# Mutating a nanobody against a bacterial UPF0033 protein

The target was a bacterial UPF0033 domain-containing protein.

Target sequence: MAEIVDARGLSCPEPVLLTLETIKKLGKGEIEILVDTDTSRENVSRAAQSMGWQIVEVQQEEAWYRVKISKD

Starting nanobody, numbered sequentially along the chain: QVQLVESGGGMVQPGGSLRLSCAASGFTFSISLMSWVRRAPGKGPEWVSYIDEDGDLIIYADSVKGRFTISRDNAKNTLYLQMNSLKPEDTALYYCARSEIIGGKVETYWGQGTQVTVSS

Modelled complex:
């Protein structure tokens, strides 16, 4: 079951920091990050990729994005 | 009292270098997660770089990767950002940020910022 990081309503750098904290805690697995700006989506994605995690899916909801990342 | 004091900004020509410092007090710096964030005119805050407590995990935004280097000196309670090959688009107010996650809530402490201006 994927871990959920709800970073909607948060501003830089907070979505990235929550994502990195969860990545460090899990080490591997699946995480879904919820963000509400293009800037946060881009920064969270880059941070995840820098940690060796893959971007599995990015779903755009009406006012926010769901970014799914994984690492084996 | 958490305090973060940035310094080292200034005016430089494109291609130049600057080294920013952030003096920290009022918290245990050696176990803190630290970031640099910048705010350019007419734009929202942009995350620049992240460093964990030991310096083992360092991450940069794509726009600065290869040009900027984040570092920390836990003995001096100081965070650094070495900026090389500066471009006009790097012009911004640069902030040192400390974030803390307690009980699932994030709290962020900011410095006053130091201005970096890259202009011919």
């Amino acid at each position: 079951m994927a871990e959920i990081v709800d970073a909607r309503g948060l501003s830089c750098p907070e979505p990235v920091l929550l994502t990195l904290e969860t990545i460090k805690k899990l080490g591997k697995g699946e995480i879904e990050i919820l963000v509400d700006t293009d800037t946060s989506r881009e920064n969270v994605s880059r941070a995840a990729q820098s940690m060796g995690w893959q971007i599995v899916e990015v779903q755009q909801e009406e006012a926010w994005y769901r970014v799914k990342i994984s690492k084996d | 009292q958490v305090q973060l004091v940035e310094s080292g900004g200034g005016m430089v020509q494109p291609g130049g270098s600057l080294r920013l410092s952030c003096a920290a007090s009022g918290f245990t710096f050696s176990i803190s997660l630290m970031s640099w964030v910048r705010r350019a005119p007419g734009k929202g805050p942009e995350w620049v770089s992240y460093i964990d407590e030991d310096g083992d995990l360092i991450i940069y935004a794509d726009s600065v990767k290869g040009r900027f280097t984040i570092s920390r000196d836990n003995a001096k309670n100081t965070l650094y950002l070495q900026m090389n090959s500066l471009k006009p688009e790097d012009t911004a107010l640069y902030y040192c940020a400390r974030s803390e996650i307690i009980g699932g809530k994030v709290e962020t402490y900011w410095g006053q910022g130091t201005q970096v201006t890259v202009s011919s």

All structures and binding outcomes described here were computed rather than measured.

## The CDR loops and the target's helices

Carrying p.Ser35Asp/p.Tyr50Ala/p.Ile59Asp, the first candidate was predicted to bind less well than the starting design, which served as the reference until a candidate bettered it. In the reference, binder Ser35 lay against target Pro13, Tyr50 against target Leu17 and Leu20, and Ile59 against target Leu20 and Met51. The candidate could not be placed reliably. Removing a ring and bringing two carboxylates to this nonpolar surface was probably unfavorable, although no single mutation could be blamed.

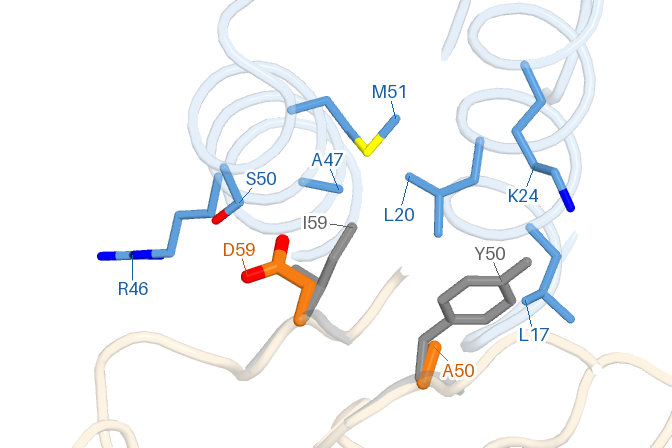
Binder p.Ile59Asp and p.Tyr50Ala, laid onto the earlier pose near target Leu17, Leu20 and Met51, with old side chains gray, new ones orange and target residues blue. Here and below, any dashes link polar atoms that lie close in one sampled model; a bond that most other predictions lack is treated as absent in the text.

Swapping in p.Ser99His/p.Lys105Arg/p.Glu107Ser left an equally good predicted binder, and the reference was retained. In CDR3, His99 kept the serine's contact with target Leu17 and added target Pro13, while binder positions 105 and 107 had no consistent partner before or after. Binder Val106 gained target Leu17, but Val37 lost target Cys12 and Thr108 lost its hydrogen bond to target Glu14. The gains and losses may have cancelled.

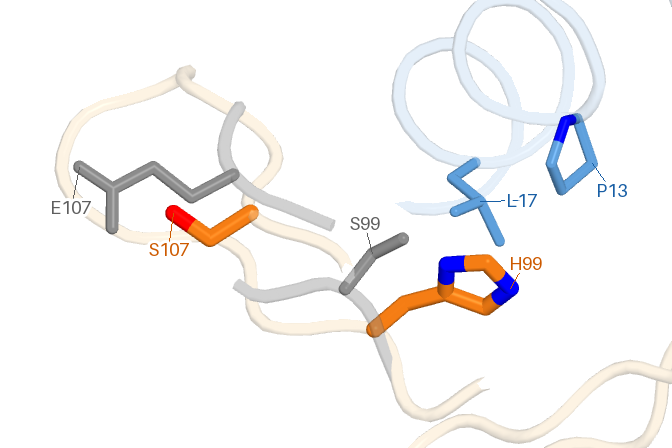
Binder p.Ser99His and p.Glu107Ser with target Pro13 and Leu17.

The p.Ser35Gly/p.Leu57Asp candidate was expected to associate about as readily as the reference and was set aside. Binder Asp57 exchanged the leucine's contact with target Met51 for a salt bridge to target Lys24, and Trp47 gained a backbone hydrogen bond to target Asn43. Lost packing perhaps offset these polar gains: binder Gly35, lacking a side chain, no longer held target Pro13, and Ser99 parted from target Leu17.

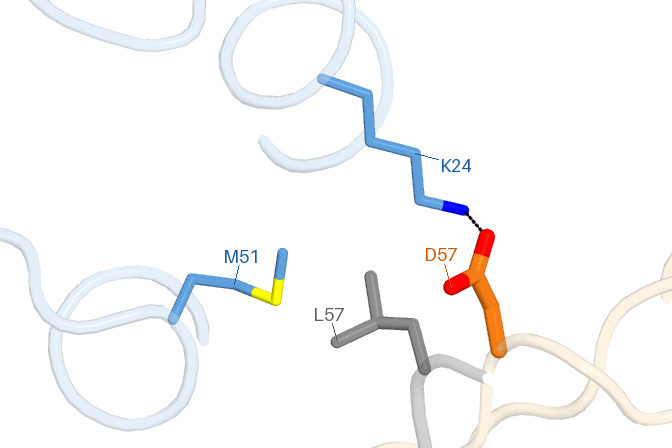
Binder p.Leu57Asp with target Lys24 and Met51.

Under p.Tyr50Phe/p.Ile59Trp/p.Ile101Gln, predicted binding was impaired. Binder Tyr50 and Ile59 had covered target Leu17, Leu20 and Met51, while Ile101 had met target Leu18 and Glu21. No dependable model of the new complex emerged. The bulky tryptophan, the missing hydroxyl or the polar glutamine could each have contributed.

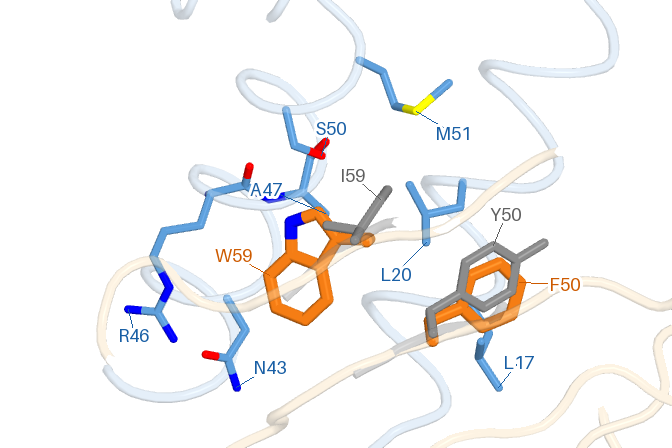
Binder p.Ile59Trp and p.Tyr50Phe near target Leu17, Leu20, Ser50 and Met51.

## The edges near target Lys24 and Leu18

The mutation p.Leu33Asp was computed to be affinity-neutral and was not kept. Leu33 in CDR1 had only grazed target Glu21, and the aspartate formed no lasting contact, so there was apparently little to lose.

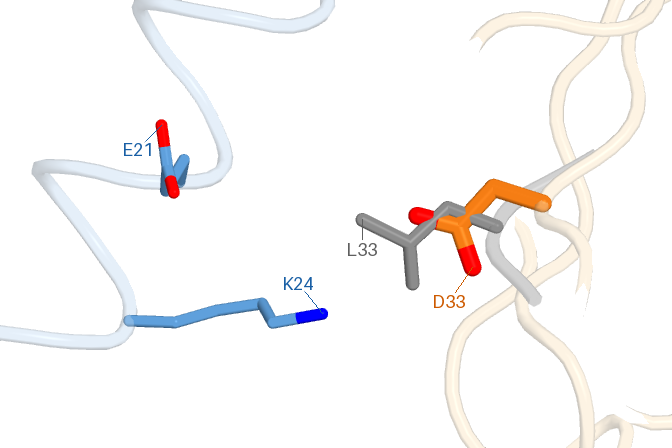
Binder p.Leu33Asp with target Glu21 and Lys24.

Carrying p.Asp56Ile, the binder was essentially unchanged in predicted binding, and the reference stood. Neither side chain engaged the target consistently, which probably explained why this CDR2 position tolerated a switch from charged to hydrophobic.

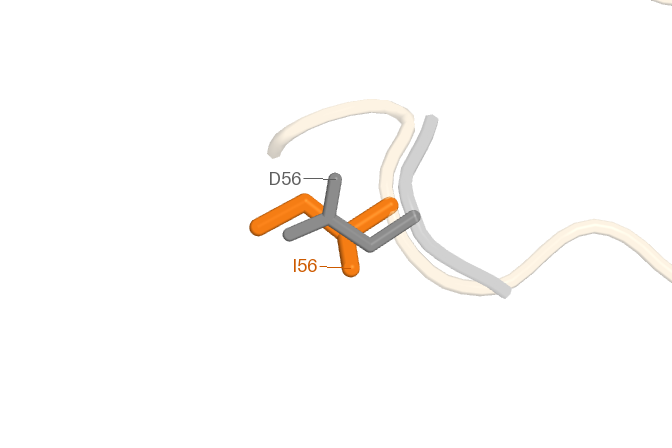
Binder p.Asp56Ile, with no target residue near enough to be drawn.

Introducing p.Asp52Asn/p.Glu53Asp/p.Val106Ile gave a binder modelled as about equal to the reference, which stayed in place. Binder positions 52 and 53 both lost their salt bridges to target Lys24, one becoming neutral and the other shorter. The larger Ile106 added target Leu17 to the valine's contacts with target Glu14 and Leu18. Either the extra packing compensated, or the bridges were worth little, as is common for ion pairs exposed to water.

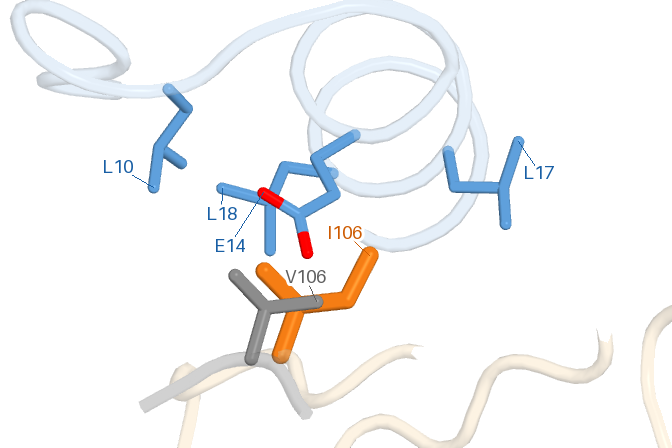
Binder p.Val106Ile with target Leu10, Glu14, Leu17 and Leu18.

The p.Tyr50Arg/p.Asp52Thr candidate was predicted to associate less readily than the reference. It lacked both the ring that had rested on target Leu17 and Leu20 and a carboxylate that had paired with target Lys24. Its placement was uncertain, but a positive arginine plausibly suited neither the leucines nor the nearby lysine.

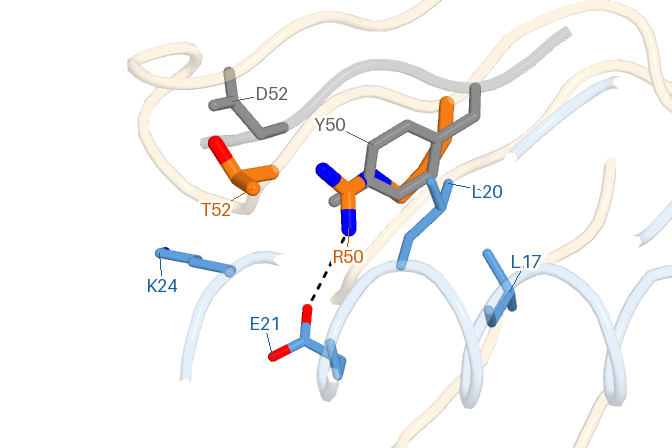
Binder p.Tyr50Arg and p.Asp52Thr with target Leu17, Leu20, Glu21 and Lys24.

Under p.Leu57Phe/p.Val106Ile, predicted binding was improved, and this candidate became the reference. Binder Phe57 presented a broader side chain to the same target residues, Lys24 and Met51, while Ile106 extended its reach to target Leu10 and Leu17. Binder Trp47 gained a backbone hydrogen bond to target Asn43, although Ser99 lost target Leu17 and Ile101 lost target Glu21. Fuller hydrophobic packing was a likely cause, but neither mutation was tested alone.

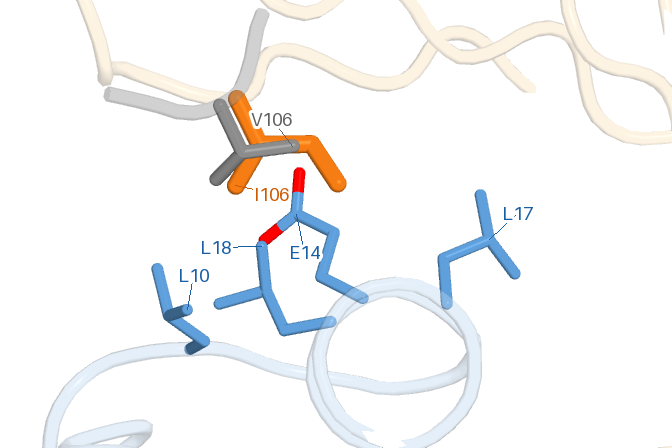
Binder p.Val106Ile beside target Leu10, Glu14, Leu17 and Leu18.

## CDR3 and the target's Pro13 and Glu14

The combination p.Asp52Phe/p.Ala97Val/p.Thr108Tyr was computed to be strongly affinity-reducing. In the reference, binder Ala97 and Thr108 both touched target Pro13, Thr108 made hydrogen bonds to target Glu14, and Asp52 paired with target Lys24. The candidate yielded no trustworthy arrangement. All three replacements were larger, so they may have crowded a close fit while disrupting its polar bonds.

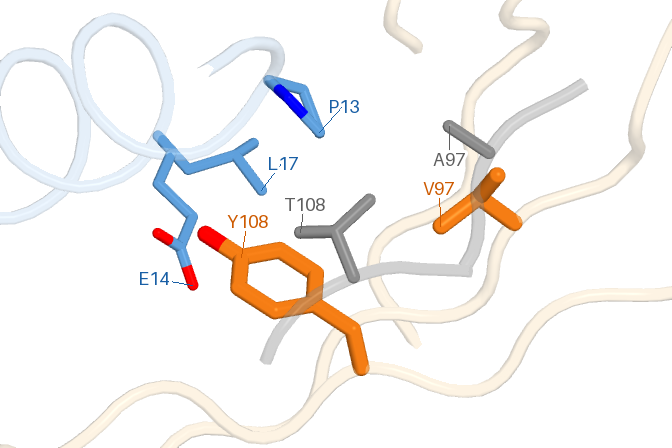
Binder p.Thr108Tyr and p.Ala97Val with target Pro13, Glu14 and Leu17.

Carrying p.Phe57Leu/p.Ile106Val/p.Glu107Ser, the binder was impaired in predicted binding relative to the reference. Binder Leu57 lost target Lys24, Val106 lost target Leu17 and Trp110 lost target Cys12, though Ile101 regained target Glu21. Position 107 merely brushed target Glu14 with either side chain, so reversing the two adopted mutations was the likelier cause.

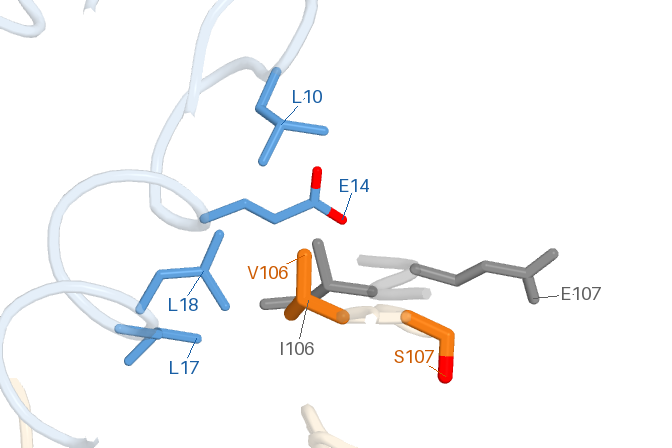
Binder p.Ile106Val and p.Glu107Ser with target Leu10, Glu14, Leu17 and Leu18.

## CDR2 between target Lys24 and Ser50

Swapping in p.Phe57Asp produced a stronger predicted binder, which became the reference. Binder Asp57 gave up target Met51 but stayed against target Lys24 and formed a salt bridge with it. Meanwhile binder Asp52 lost its own bridge to that lysine, and Tyr60 lost a backbone hydrogen bond to target Ser50. Position 57 may have been the better site for the ion pair, although aspartate there had brought no gain alongside binder Gly35 and Val106.

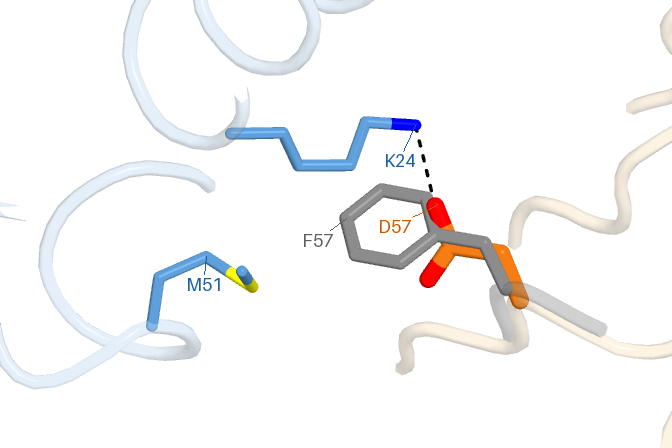
Binder p.Phe57Asp with target Lys24 and Met51.

The p.Ser35Leu/p.Asp57Phe/p.Ile59Thr candidate was expected to associate far more readily than the reference, and replaced it. Binder Thr59 preserved the packing against target Leu20 and Met51 while adding hydrogen bonds to the side chain and backbone of target Ser50. Threonine is branched like isoleucine but carries a hydroxyl, which seemed to suit this mixed surface. Binder Leu35 offered more nonpolar surface to target Pro13, and Phe57 traded the salt bridge for renewed contact with target Met51.

Elsewhere, binder Tyr50 gained a hydrogen bond to target Glu21, Trp47 reached target Ser50, and Ile106 exchanged target Leu10 for Leu18, while binder Val37 and Ala97 left target Pro13. Because phenylalanine at 57 had just fared worse than aspartate, the gain probably arose from Leu35, Thr59 or the combination.

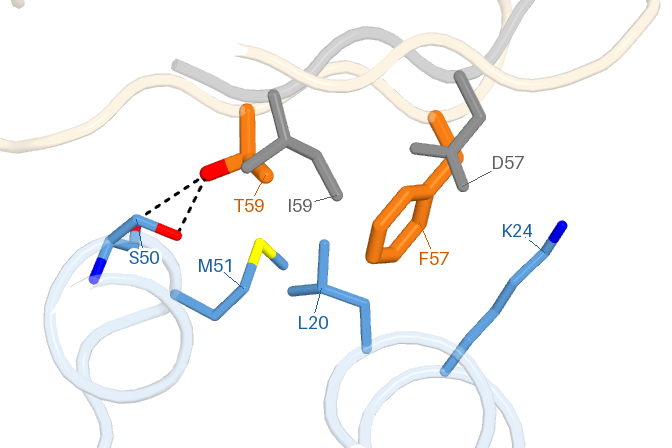
Binder p.Ile59Thr and p.Asp57Phe with target Leu20, Lys24, Ser50 and Met51.

## The surface around target Leu17 and Leu20

Under p.Tyr50Asp/p.Ser99Tyr, predicted binding was severely impaired. Both original binder residues had contacted target Leu17, and Tyr50 had also engaged target Leu20 and Glu21. The new complex could not be modelled with confidence. A charge beside the leucines, or a large ring in the serine's space, might have disrupted the fit.

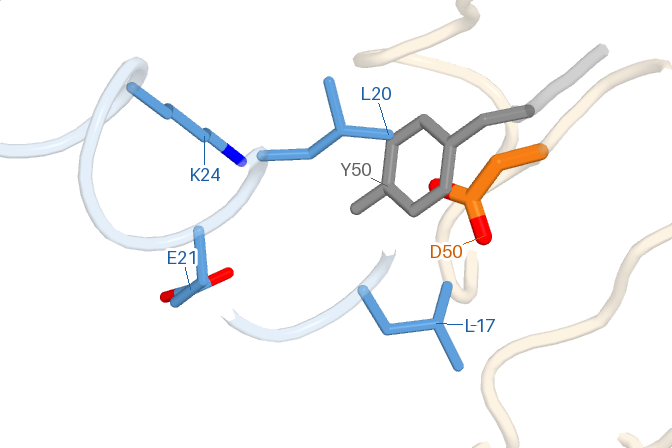
Binder p.Tyr50Asp with target Leu17, Leu20, Glu21 and Lys24.

The pair p.Leu35Pro/p.Tyr50Phe was computed to be affinity-reducing. Binder Phe50 still covered target Leu17 and Leu20 but could not hydrogen-bond to target Glu21, which now lay near the like charge of binder Glu53. Binder Pro35 kept target Pro13 and added target Leu17, while Thr59 lost its packing against target Ser50. The missing hydroxyl may have mattered, but proline can also distort a β-strand, and the two effects were not separated.

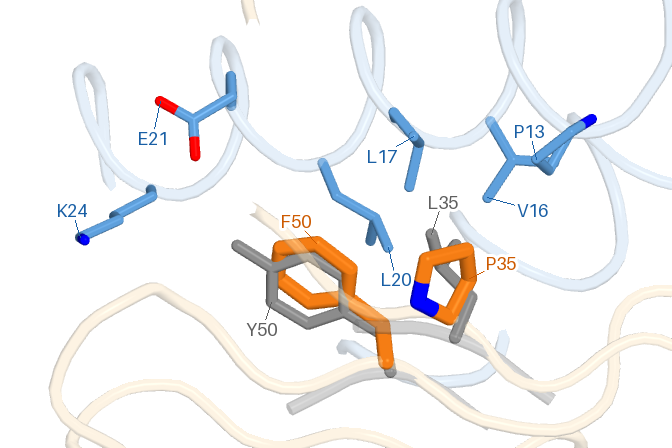
Binder p.Tyr50Phe and p.Leu35Pro near target Pro13, Leu17, Leu20 and Glu21.

Carrying p.Tyr50Asp alone, the binder was greatly impaired in predicted binding. Asp50 retained target Leu17 but lost target Leu20 and the hydrogen bond to target Glu21. The losses spread to the binder's framework, where Glu46 lost a salt bridge to target Arg46 and Trp47 no longer packed against target Asn43 and Ser50. This mutation was thus sufficient for a large penalty, presumably because a short carboxylate could neither cover both leucines nor partner a glutamate.

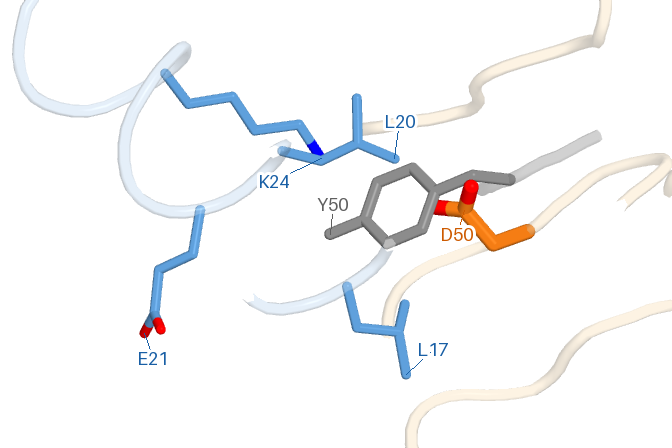
Binder p.Tyr50Asp beside target Leu17, Leu20, Glu21 and Lys24.

Swapping in p.Ser99His left a weaker predicted binder. Serine and histidine both touched target Leu17, so the contacts did not explain the decline. The same mutation had been tolerated in the starting design, though with two others beside it.

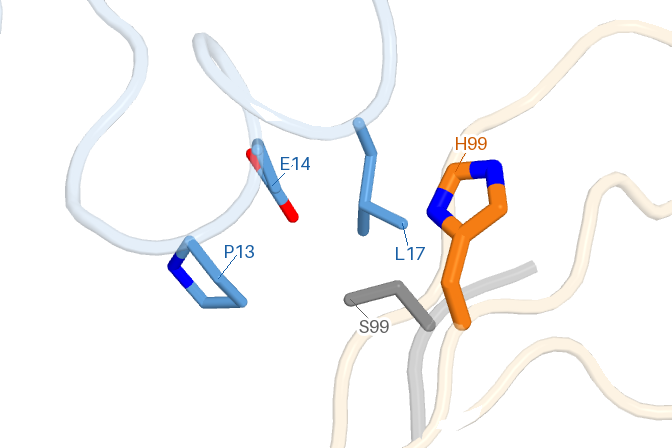
Binder p.Ser99His with target Pro13, Glu14 and Leu17.

The p.Thr59Met candidate was predicted to associate far less readily than the reference. Binder Met59 still touched target Ser50 and Met51, but lost target Leu20 and the hydrogen bonds to target Ser50. Binder Trp47 also withdrew from that serine. This single mutation suggested that a long, flexible side chain could not replace threonine's compact shape and hydroxyl.

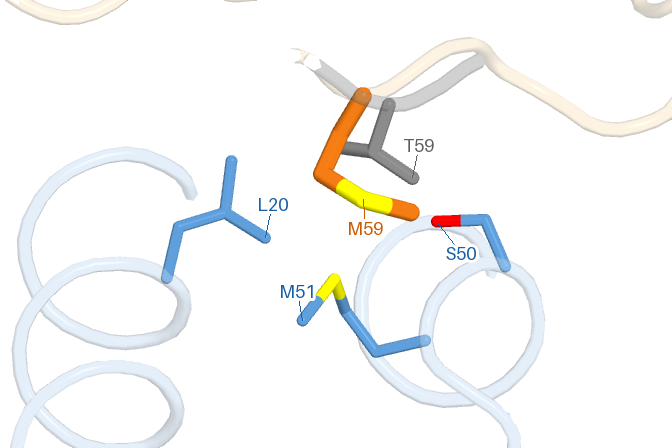
Binder p.Thr59Met with target Leu20, Ser50 and Met51.

## The whole interface

The best design carried p.Ser35Leu/p.Leu57Phe/p.Ile59Thr/p.Val106Ile relative to the starting nanobody. It was predicted to bind far better, and its interface was modelled with confidence.

Best sequence: QVQLVESGGGMVQPGGSLRLSCAASGFTFSISLMLWVRRAPGKGPEWVSYIDEDGDFITYADSVKGRFTISRDNAKNTLYLQMNSLKPEDTALYYCARSEIIGGKIETYWGQGTQVTVSS

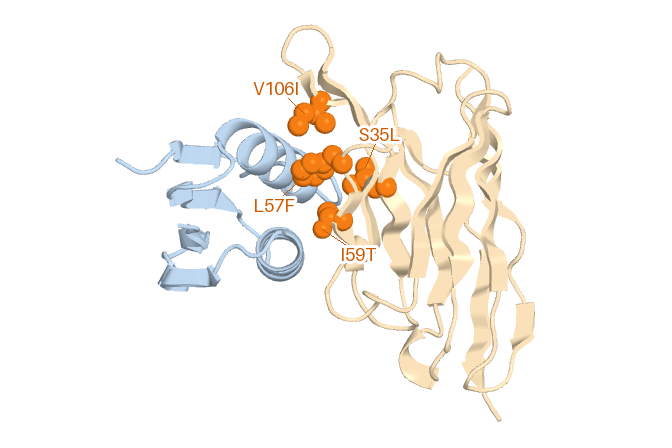
The whole final complex, with the target pale blue, the binder pale orange and side chains that differ from the start as orange spheres.

The predictions favored a binder that covered the target's nonpolar residues and hydrogen-bonded to their polar neighbors. The clearest cases were binder Tyr50, with its ring on target Leu17 and Leu20 and its hydroxyl at target Glu21, and binder Thr59, spanning target Leu20, Ser50 and Met51. Hydrophobic Leu35 at target Pro13 and Ile106 at target Leu18 were favored in combinations. Binder position 57 accepted either a ring on target Met51 or an acid beside target Lys24. Framework residues Val37, Pro45, Glu46, Trp47 and Trp110 also carried the interface but were never varied.

The predictions disfavored aspartate at binder position 50, methionine at 59 and, in the best design, histidine at 99. Less directly, they argued against any of the other replacements tried for Tyr50, against charge or bulk at 59, and against enlarging binder positions 52, 97 and 108 together.